# Substitutions at the interface between a nanobody and MutT

The starting design is a nanobody (VHH) that sits across several strands of its target and reaches the neighbouring loops and a helix. The target is the DNA mismatch repair protein MutT from Chloroflexota, possibly a single domain of it. All structures and binding effects described here are predictions, not measurements.

Target sequence: MQNVKVNQLREKENALRPLVGVGVIFIRNGSIFLAKRAGSHGDSTWGSAGGHLEFGESLEDCARREAKEELGVDVGEMTFLCLSNVVDYGVHYVDIEFLGDIGDQTPSVIEENTVTEIGWFPLDDLPETLFTPVRSAVASLRTGSIYYNAMV

Starting nanobody: QLQLVESGGGLVQAGGSLRLSCTASGFALNMGWFRQGPGKEREFVASITKVNGKTYYADSVKGRFTISRDNAKNTLYLQMNSLKSEDTAVYYCAATDGMRLTDLDEVEYWGKGTRVTVSS

The two are predicted to dock like this:
């Protein structure tokens, strides 16, 4: 009994390890690009292009891959913006957000199962319901802070 | 449309100091100063990024000019010390939401300019 209970606690502990998320922020003419999330945690909140880090890829490669898969854009130069420790939506993940360059490209919805709506929103007129890592990214753009501890 | 309003220009003697300000009507990632002297083309002076606060300076002003910004006020500053007659120019505030601002072709928004005259 004691060995089974210890093994169950260790398996539960291992199963509850945080994930790593990566997002990329686009800015154009004082507006931020937002994508309405679907089919995952933070459903119906407005987020950035992004997703979970896959084994063996760099953070920048993850951001580029997800932007291409979800929006059909090729991200060029990127700059680190902020890191968020996020305990929200019933999940725990460490999120890294980049500021990324897409030039004059026009994002479109490619993965309709993960993104239902997109748009450019003035930074002084944002949607009410922002995905928590993006709320941190907007705060970072305004204040210059690079670390956020968003625990609910 | 982002608007940039400069202030602080004027007449100053060589060796003196002057501080320019530029207030932006909204968000801008990168802001900077360009200048146009008499009979010359507009040239880069200094810029600062919003993310990480990195600064860039033209060689002609390094060590004499200091750029800074107050992100809460959307305000850009240029402290000009040890002024020379060749610093006489109209100084233009500039902004872009591109990744950096060090060349004329990167500027997306211009201010109207403020005149600085450095007398002998």
């Amino acid at each position: 009994m004691q060995n089974v209970k210890v093994n169950q606690l260790r398996e539960k502990e291992n199963a509850l390890r945080p994930l790593v998320g990566v997002g990329v922020i686009f800015i154009r003419n004082g507006s931020i690009f937002l994508a309405k999330r679907a089919g995952s945690h933070g459903d119906s909140t407005w987020g950035s292009a992004g997703g979970h880090l896959e084994f063996g890829e760099s953070l920048e490669d993850c951001a580029r891959r997800e932007a291409k898969e979800e929006l059909g854009v090729d991200v060029g130069e990127m700059t680190f913006l902020c890191l968020s420790n996020v305990v929200d939506y019933g999940v725990h993940y460490v999120d890294i957000e980049f500021l990324g360059d897409i030039g004059d490209q026009t994002p479109s919805v490619i993965e309709e199962n993960t993104v239902t709506e997109i748009g450019w929103f003035p930074l002084d007129d944002l949607p009410e319901t922002l995905f928590t890592p993006v709320r941190s990214a907007v705060a970072s753009l305004r204040t210059g802070s690079i670390y956020y501890n968003a625990m609910v | 449309q982002l608007q940039l309003v400069e202030s602080g220009g004027g007449l100053v003697q060589a060796g003196g100091s002057l501080r320019l300000s530029c207030t932006a009507s909204g968000f801008a990632l990168n802001m900077g100063w360009f200048r146009q002297g008499p009979g010359k083309e507009r040239e880069f002076v200094a810029s600062i990024t919003k993310v990480n606060g990195k600064t860039y300076y033209a060689d002609s002003v390094k060590g004499r000019f200091t750029i800074s910004r107050d992100n809460a006020k959307n305000t850009l500053y240029l402290q000009m010390n040890s002024l020379k007659s060749e610093d006489t120019a109209v100084y233009y505030c500039a902004a872009t939401d591109g990744m950096r601002l060090t060349d004329l072709d990167e500027v997306e928004y211009w201010g109207k300019g403020t005149r600085v005259t450095v007398s002998s």

Numbering runs sequentially along each chain and follows no antibody scheme. Binder F27 rests against target I27, L123 and L141, and binder L29 against target I27 and L99. The binder's K50 meets target L141, its V51 meets target L81, and its M99 lies across target E77, M78, L99 and D101. Binder D97 touches target I27 and hydrogen-bonds to the backbone of target N29 and G30. Binder R100 forms a salt bridge with target E77, and binder Y109 a hydrogen bond with target N29.

Each variant is made from, and compared with, the best design so far, called the incumbent. All substitutions are in the binder.

## M99->N and R100->A

With M99->N and R100->A, the nanobody is expected to be a much weaker binder than the starting design. No reliable placement is found for it. Asparagine is shorter and more polar than the methionine that covered target M78 and L99, and alanine cannot form the salt bridge to target E77. Either loss could be responsible.

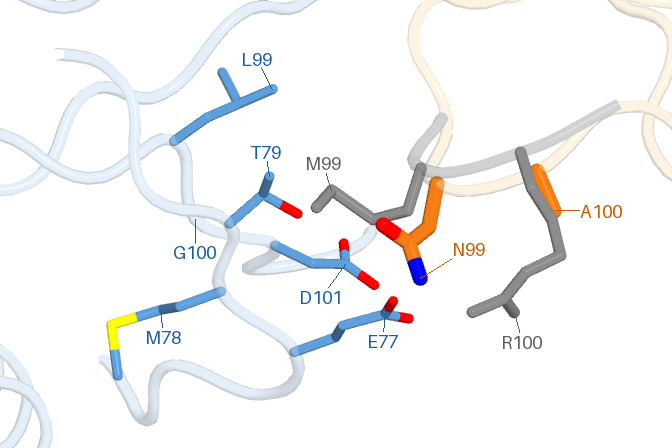
M99->N and R100->A overlaid on the earlier pose near target E77, M78 and L99, with old side chains gray, new ones orange and target residues blue. Dashes in these pictures mark polar contacts in a single prediction; the text goes by what most predictions agree on, which may be fewer bonds.

## F27->M and V51->F

Combining F27->M with V51->F is predicted to weaken binding greatly, and the variant's position on the target is uncertain. Methionine removes an aromatic ring from beside target L123 and L141, while phenylalanine may be too bulky for the place valine occupies against target L81.

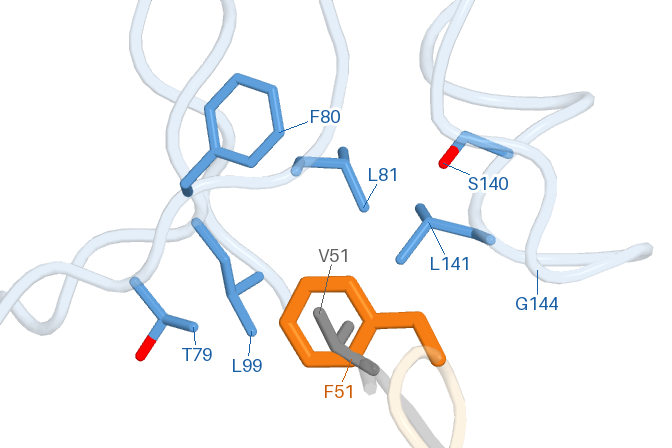
V51->F overlaid on the earlier pose, near target T79, L81 and L141.

## L29->I and N52->L

The variant carrying L29->I and N52->L is expected to be a far weaker binder. It has no well-defined bound arrangement. Because binder N52 only grazed target T79, suspicion falls on position 29, where isoleucine's branch near the backbone may fit poorly against target I27 and L99. The pair does not establish this.

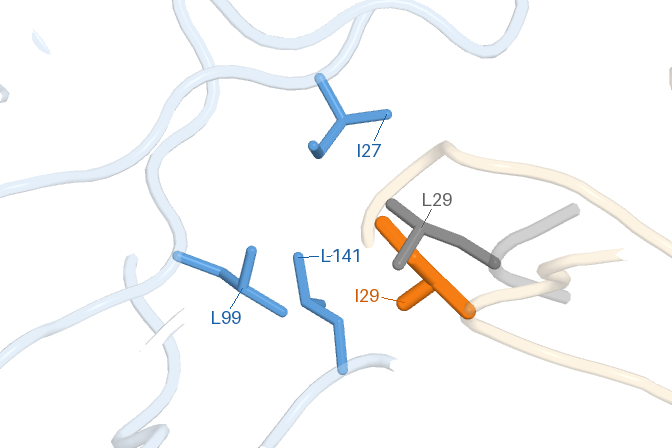
L29->I beside target I27, L99 and L141.

## N52->R and M99->F

N52->R and M99->F yield what is expected to be a stronger binder, which becomes the incumbent. Where asparagine brushed target T79, the longer arginine hydrogen-bonds to the backbone of target F80. Phenylalanine keeps methionine's contacts with target E77, M78, L99 and D101 and adds G100, plausibly because a flat ring lies well over a glycine. Binder D97 also gains contact with target R28. Either substitution, or both, may supply the benefit.

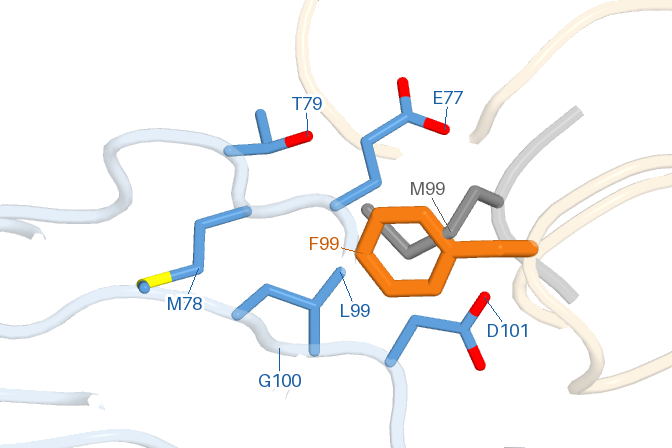
M99->F beside target E77, M78, L99, G100 and D101.

## L29->Y and Y109->T

A much weaker binder is expected from L29->Y with Y109->T, and the complex cannot be modelled with confidence. Binder Y109 only skims target N29 in the incumbent. The likelier difficulty is therefore a large, hydroxyl-bearing ring replacing leucine against the nonpolar target I27 and L99.

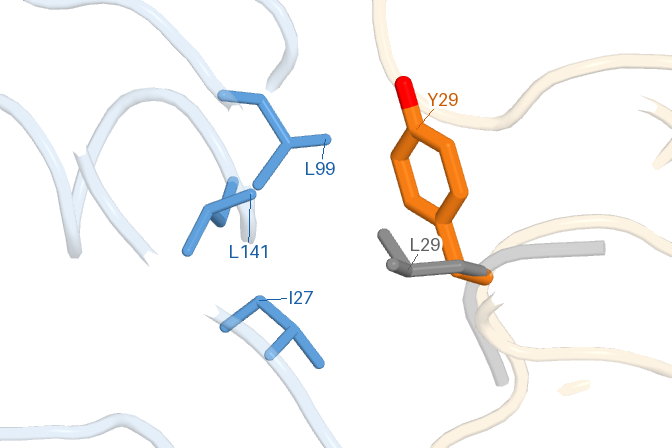
L29->Y with target I27, L99 and L141.

## K50->R and F99->L

After K50->R and F99->L, the nanobody is expected to bind about as well as the incumbent, which is retained. Lysine scarcely touched target L141, whereas arginine hydrogen-bonds to its backbone. Leucine reaches the same target residues as phenylalanine, although binder D97 loses contact with target R28. The substitutions may each be neutral, or their effects may cancel.

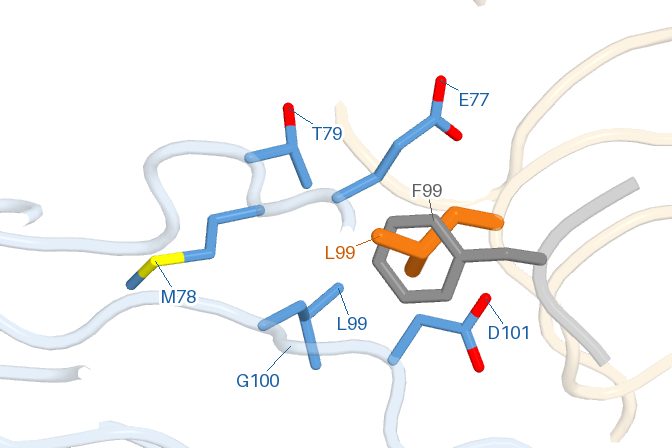
F99->L beside target M78, L99 and G100.

## F27->R and F99->L

Pairing F27->R with F99->L gives a far weaker predicted binder, with no dependable pose. Since F99->L was tolerated alongside K50->R, F27->R is the more probable cause. It puts a charge where a hydrophobic ring lay against target L123 and L141.

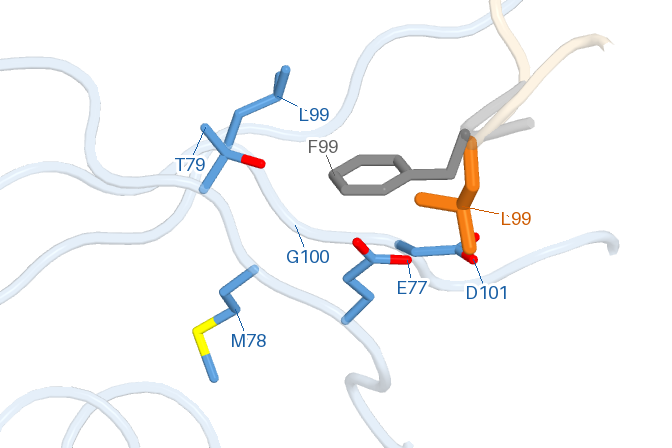
F99->L overlaid on the earlier pose, near target E77, M78 and L99.

## K50->W and F99->K

K50->W together with F99->K is expected to make a much weaker binder. Its contacts cannot be assigned reliably. Tryptophan may crowd the helix at target L141, which binder K50 only brushed, and lysine at position 99 brings a charge to the patch around target M78 and L99. The nearby acidic target E77 and D101 apparently do not compensate.

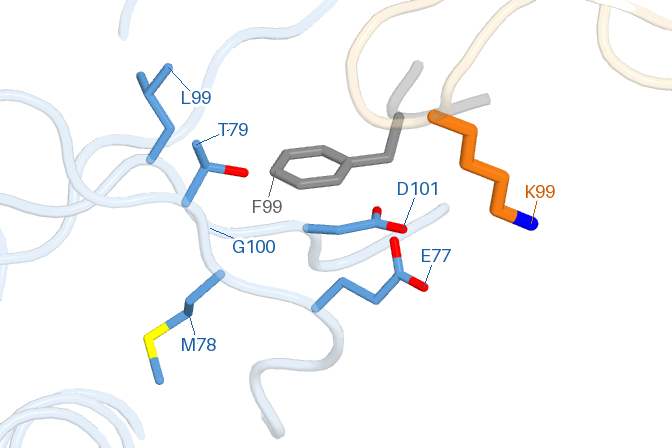
F99->K among target E77, M78, L99 and D101.

## A28->V and E106->D

The variant with A28->V and E106->D is expected to be a stronger binder, and both substitutions are carried forward. Neither position makes a persistent contact with the target before or after, so the contacts do not explain the gain. An effect on the binder's loop conformations is one possibility.

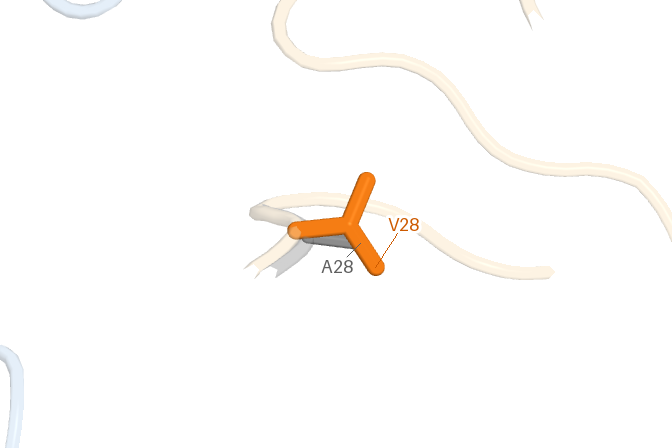
A28->V, with no target residue close enough to be drawn.

## L29->F and Y109->N

Predicted binding falls sharply with L29->F and Y109->N, and no convincing complex emerges. Binder Y109 again has only a marginal contact with target N29 to lose. Phenylalanine preserves the hydrophobicity of position 29, which suggests that the site at target I27 and L99 also selects for size or shape.

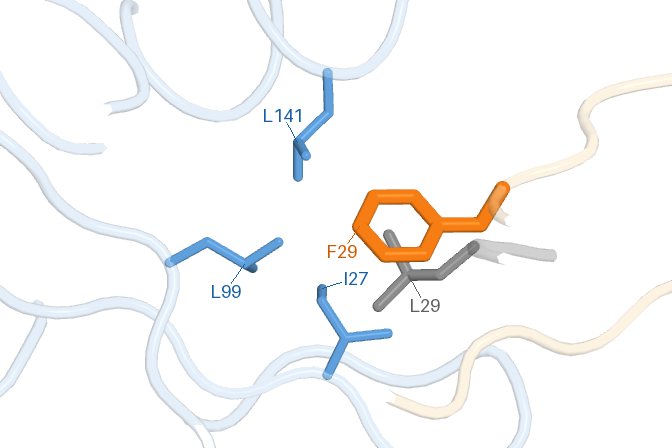
L29->F near target I27, L99 and L141.

## V51->M and R52->M

Introducing V51->M and R52->M is expected to produce a much weaker binder. Valine lay against target T79 and L81, but its replacement meets target L81 and L141. Binder M52 cannot keep arginine's hydrogen bond to the backbone of target F80 and merely grazes T79. Binder L29 also loses contact with target L99, so the changes may disturb the neighbouring packing.

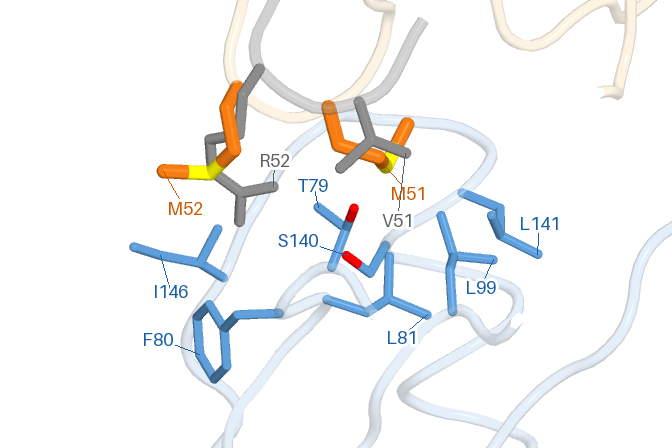
V51->M and R52->M beside target T79, F80, L81 and L141.

## V51->D and D97->K

With V51->D and D97->K, a far weaker binder is expected, and its placement is unresolved. Aspartate brings a charge to the nonpolar contact with target L81. Lysine at position 97 cannot accept hydrogen bonds, as aspartate presumably does from the backbone of target N29 and G30. Both changes are plausible liabilities.

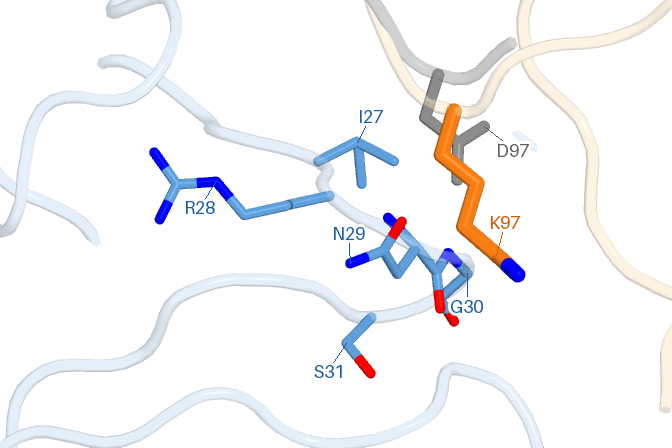
D97->K overlaid on the earlier pose, near target R28, N29 and G30.

## L29->F and F99->Q

L29->F and F99->Q are together predicted to weaken binding severely. No trustworthy pose is obtained. The ring at position 29 may again fit badly against target I27 and L99, while glutamine offers a polar amide to a strand surface previously covered by phenylalanine.

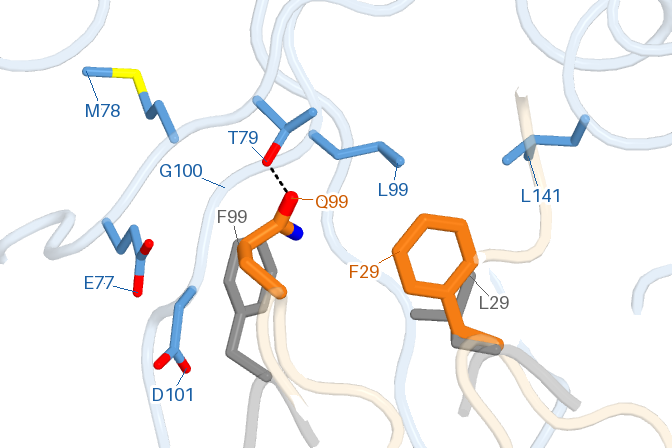
F99->Q and L29->F with target M78, L99, G100 and L141.

## D97->K and Y109->F

The combination of D97->K and Y109->F is expected to be a much weaker binder, and it too lacks a reliable placement. Y109->F only removes a hydroxyl from a residue that hardly touches the target. This points to the charge reversal at position 97, beside the backbone of target N29 and G30, as the likelier cause.

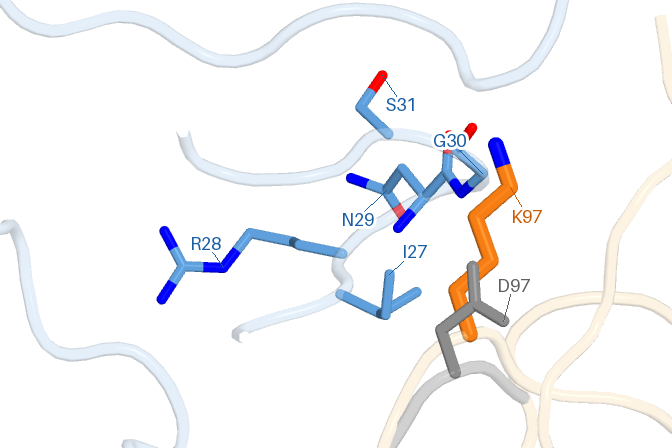
D97->K overlaid on the earlier pose, beside target I27 through S31.

## F27->M and D97->Y

F27->M with D97->Y gives a far weaker predicted binder. Methionine still reaches target L123 and L141. Tyrosine lies against target I27, N29 and G30, but aspartate's backbone hydrogen bonds and its contact with target R28 are gone. Binder K50 gains packing and a backbone hydrogen bond at target L141 without rescuing the variant. Simply covering the target loop may be insufficient, though F27->M could also contribute.

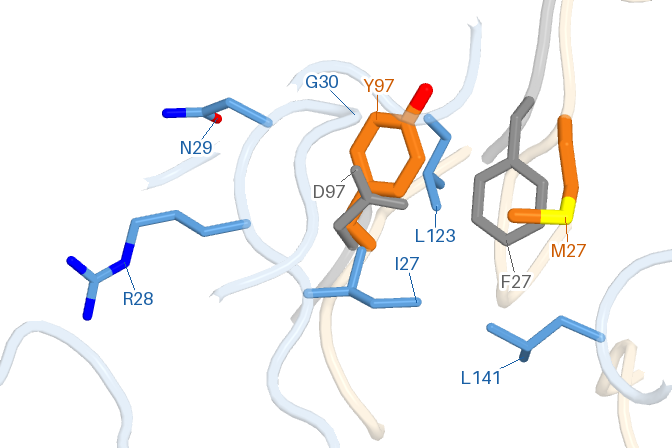
D97->Y and F27->M with target I27, N29, G30, L123 and L141.

## L29->S and R100->H

Substituting L29->S and R100->H is expected to leave a much weaker binder, whose pose is uncertain. Binder R100 has no persistent target contact in this incumbent. The simpler explanation is that serine is too small and polar to replace leucine against target I27 and L99.

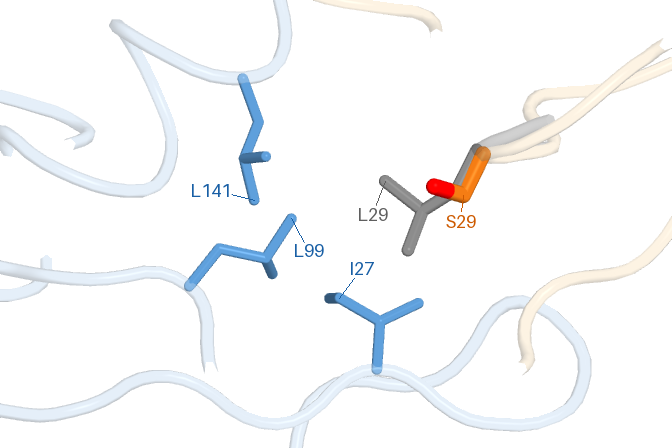
L29->S overlaid on the earlier pose, near target I27, L99 and L141.

## F27->T and R100->H

The F27->T and R100->H variant is expected to be a far weaker binder. Threonine keeps contact with target L123 but no longer reaches L141. Histidine gains a hydrogen bond to target E77, and binder K50 gains one to the backbone of target L141. These polar additions seem unable to make up for the missing ring.

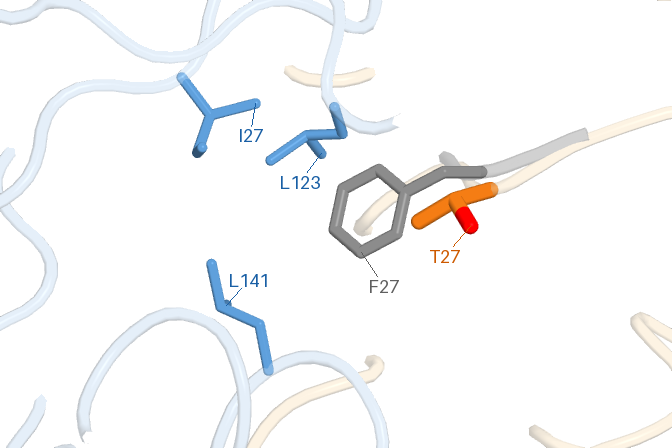
F27->T beside target I27, L123 and L141.

## K50->R and G98->K

A stronger binder is expected from K50->R with G98->K, and this variant becomes the incumbent. Arginine turns a glancing contact with target L141 into a backbone hydrogen bond, while binder R52 loses its bond to target F80. Position 98 makes no lasting target contact as either glycine or lysine. K50->R formed the same bond alongside F99->L without a net gain, so the contacts do not settle which substitution helps.

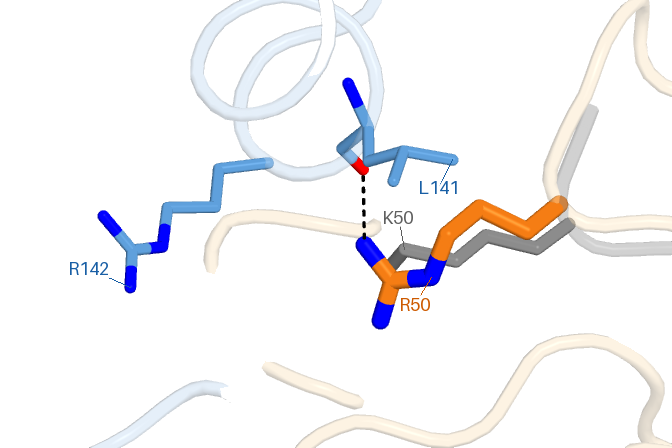
K50->R beside target L141 and R142.

## A28->V, K50->R, N52->R, G98->K, M99->F and E106->D combined

The best design overall carries these six substitutions. It is expected to be a much stronger binder than the starting design, and its interface is predicted with confidence.

Final nanobody: QLQLVESGGGLVQAGGSLRLSCTASGFVLNMGWFRQGPGKEREFVASITRVRGKTYYADSVKGRFTISRDNAKNTLYLQMNSLKSEDTAVYYCAATDKFRLTDLDDVEYWGKGTRVTVSS

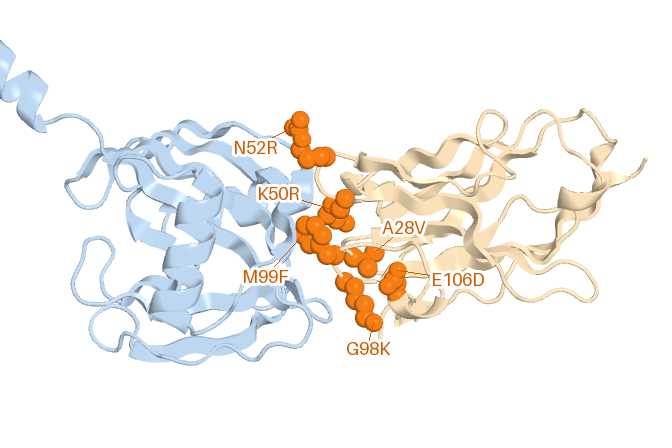
The final complex, with the target pale blue, the binder pale orange and side chains that differ from the start shown as orange spheres.

For this target, the predictions favor closely fitted hydrophobic side chains bordered by hydrogen bonds to the target backbone. The packing comes from the binder's aromatic F27 on target L123 and L141, its L29 on target I27 and L99, and its compact V51 on target T79, L81 and L99. Binder position 99 suits a sizeable nonpolar residue over target E77, M78 and L99 to D101: phenylalanine is retained, and leucine appears tolerable.

The favored polar contacts are binder D97 with the backbone of target N29 and G30, and binder R50 with the backbone of target L141. The salt bridge from binder R100 to target E77 is present in the final design but not in every incumbent, so it appears less central.

The predictions disfavor variants that reshape binder L29, remove the ring of F27, enlarge or charge V51, replace D97 with lysine or tyrosine, or make position 99 polar. Extra hydrogen bonds elsewhere do not rescue the variants that gain them while losing these features. Because substitutions were made in pairs, each preference at a single position remains an inference.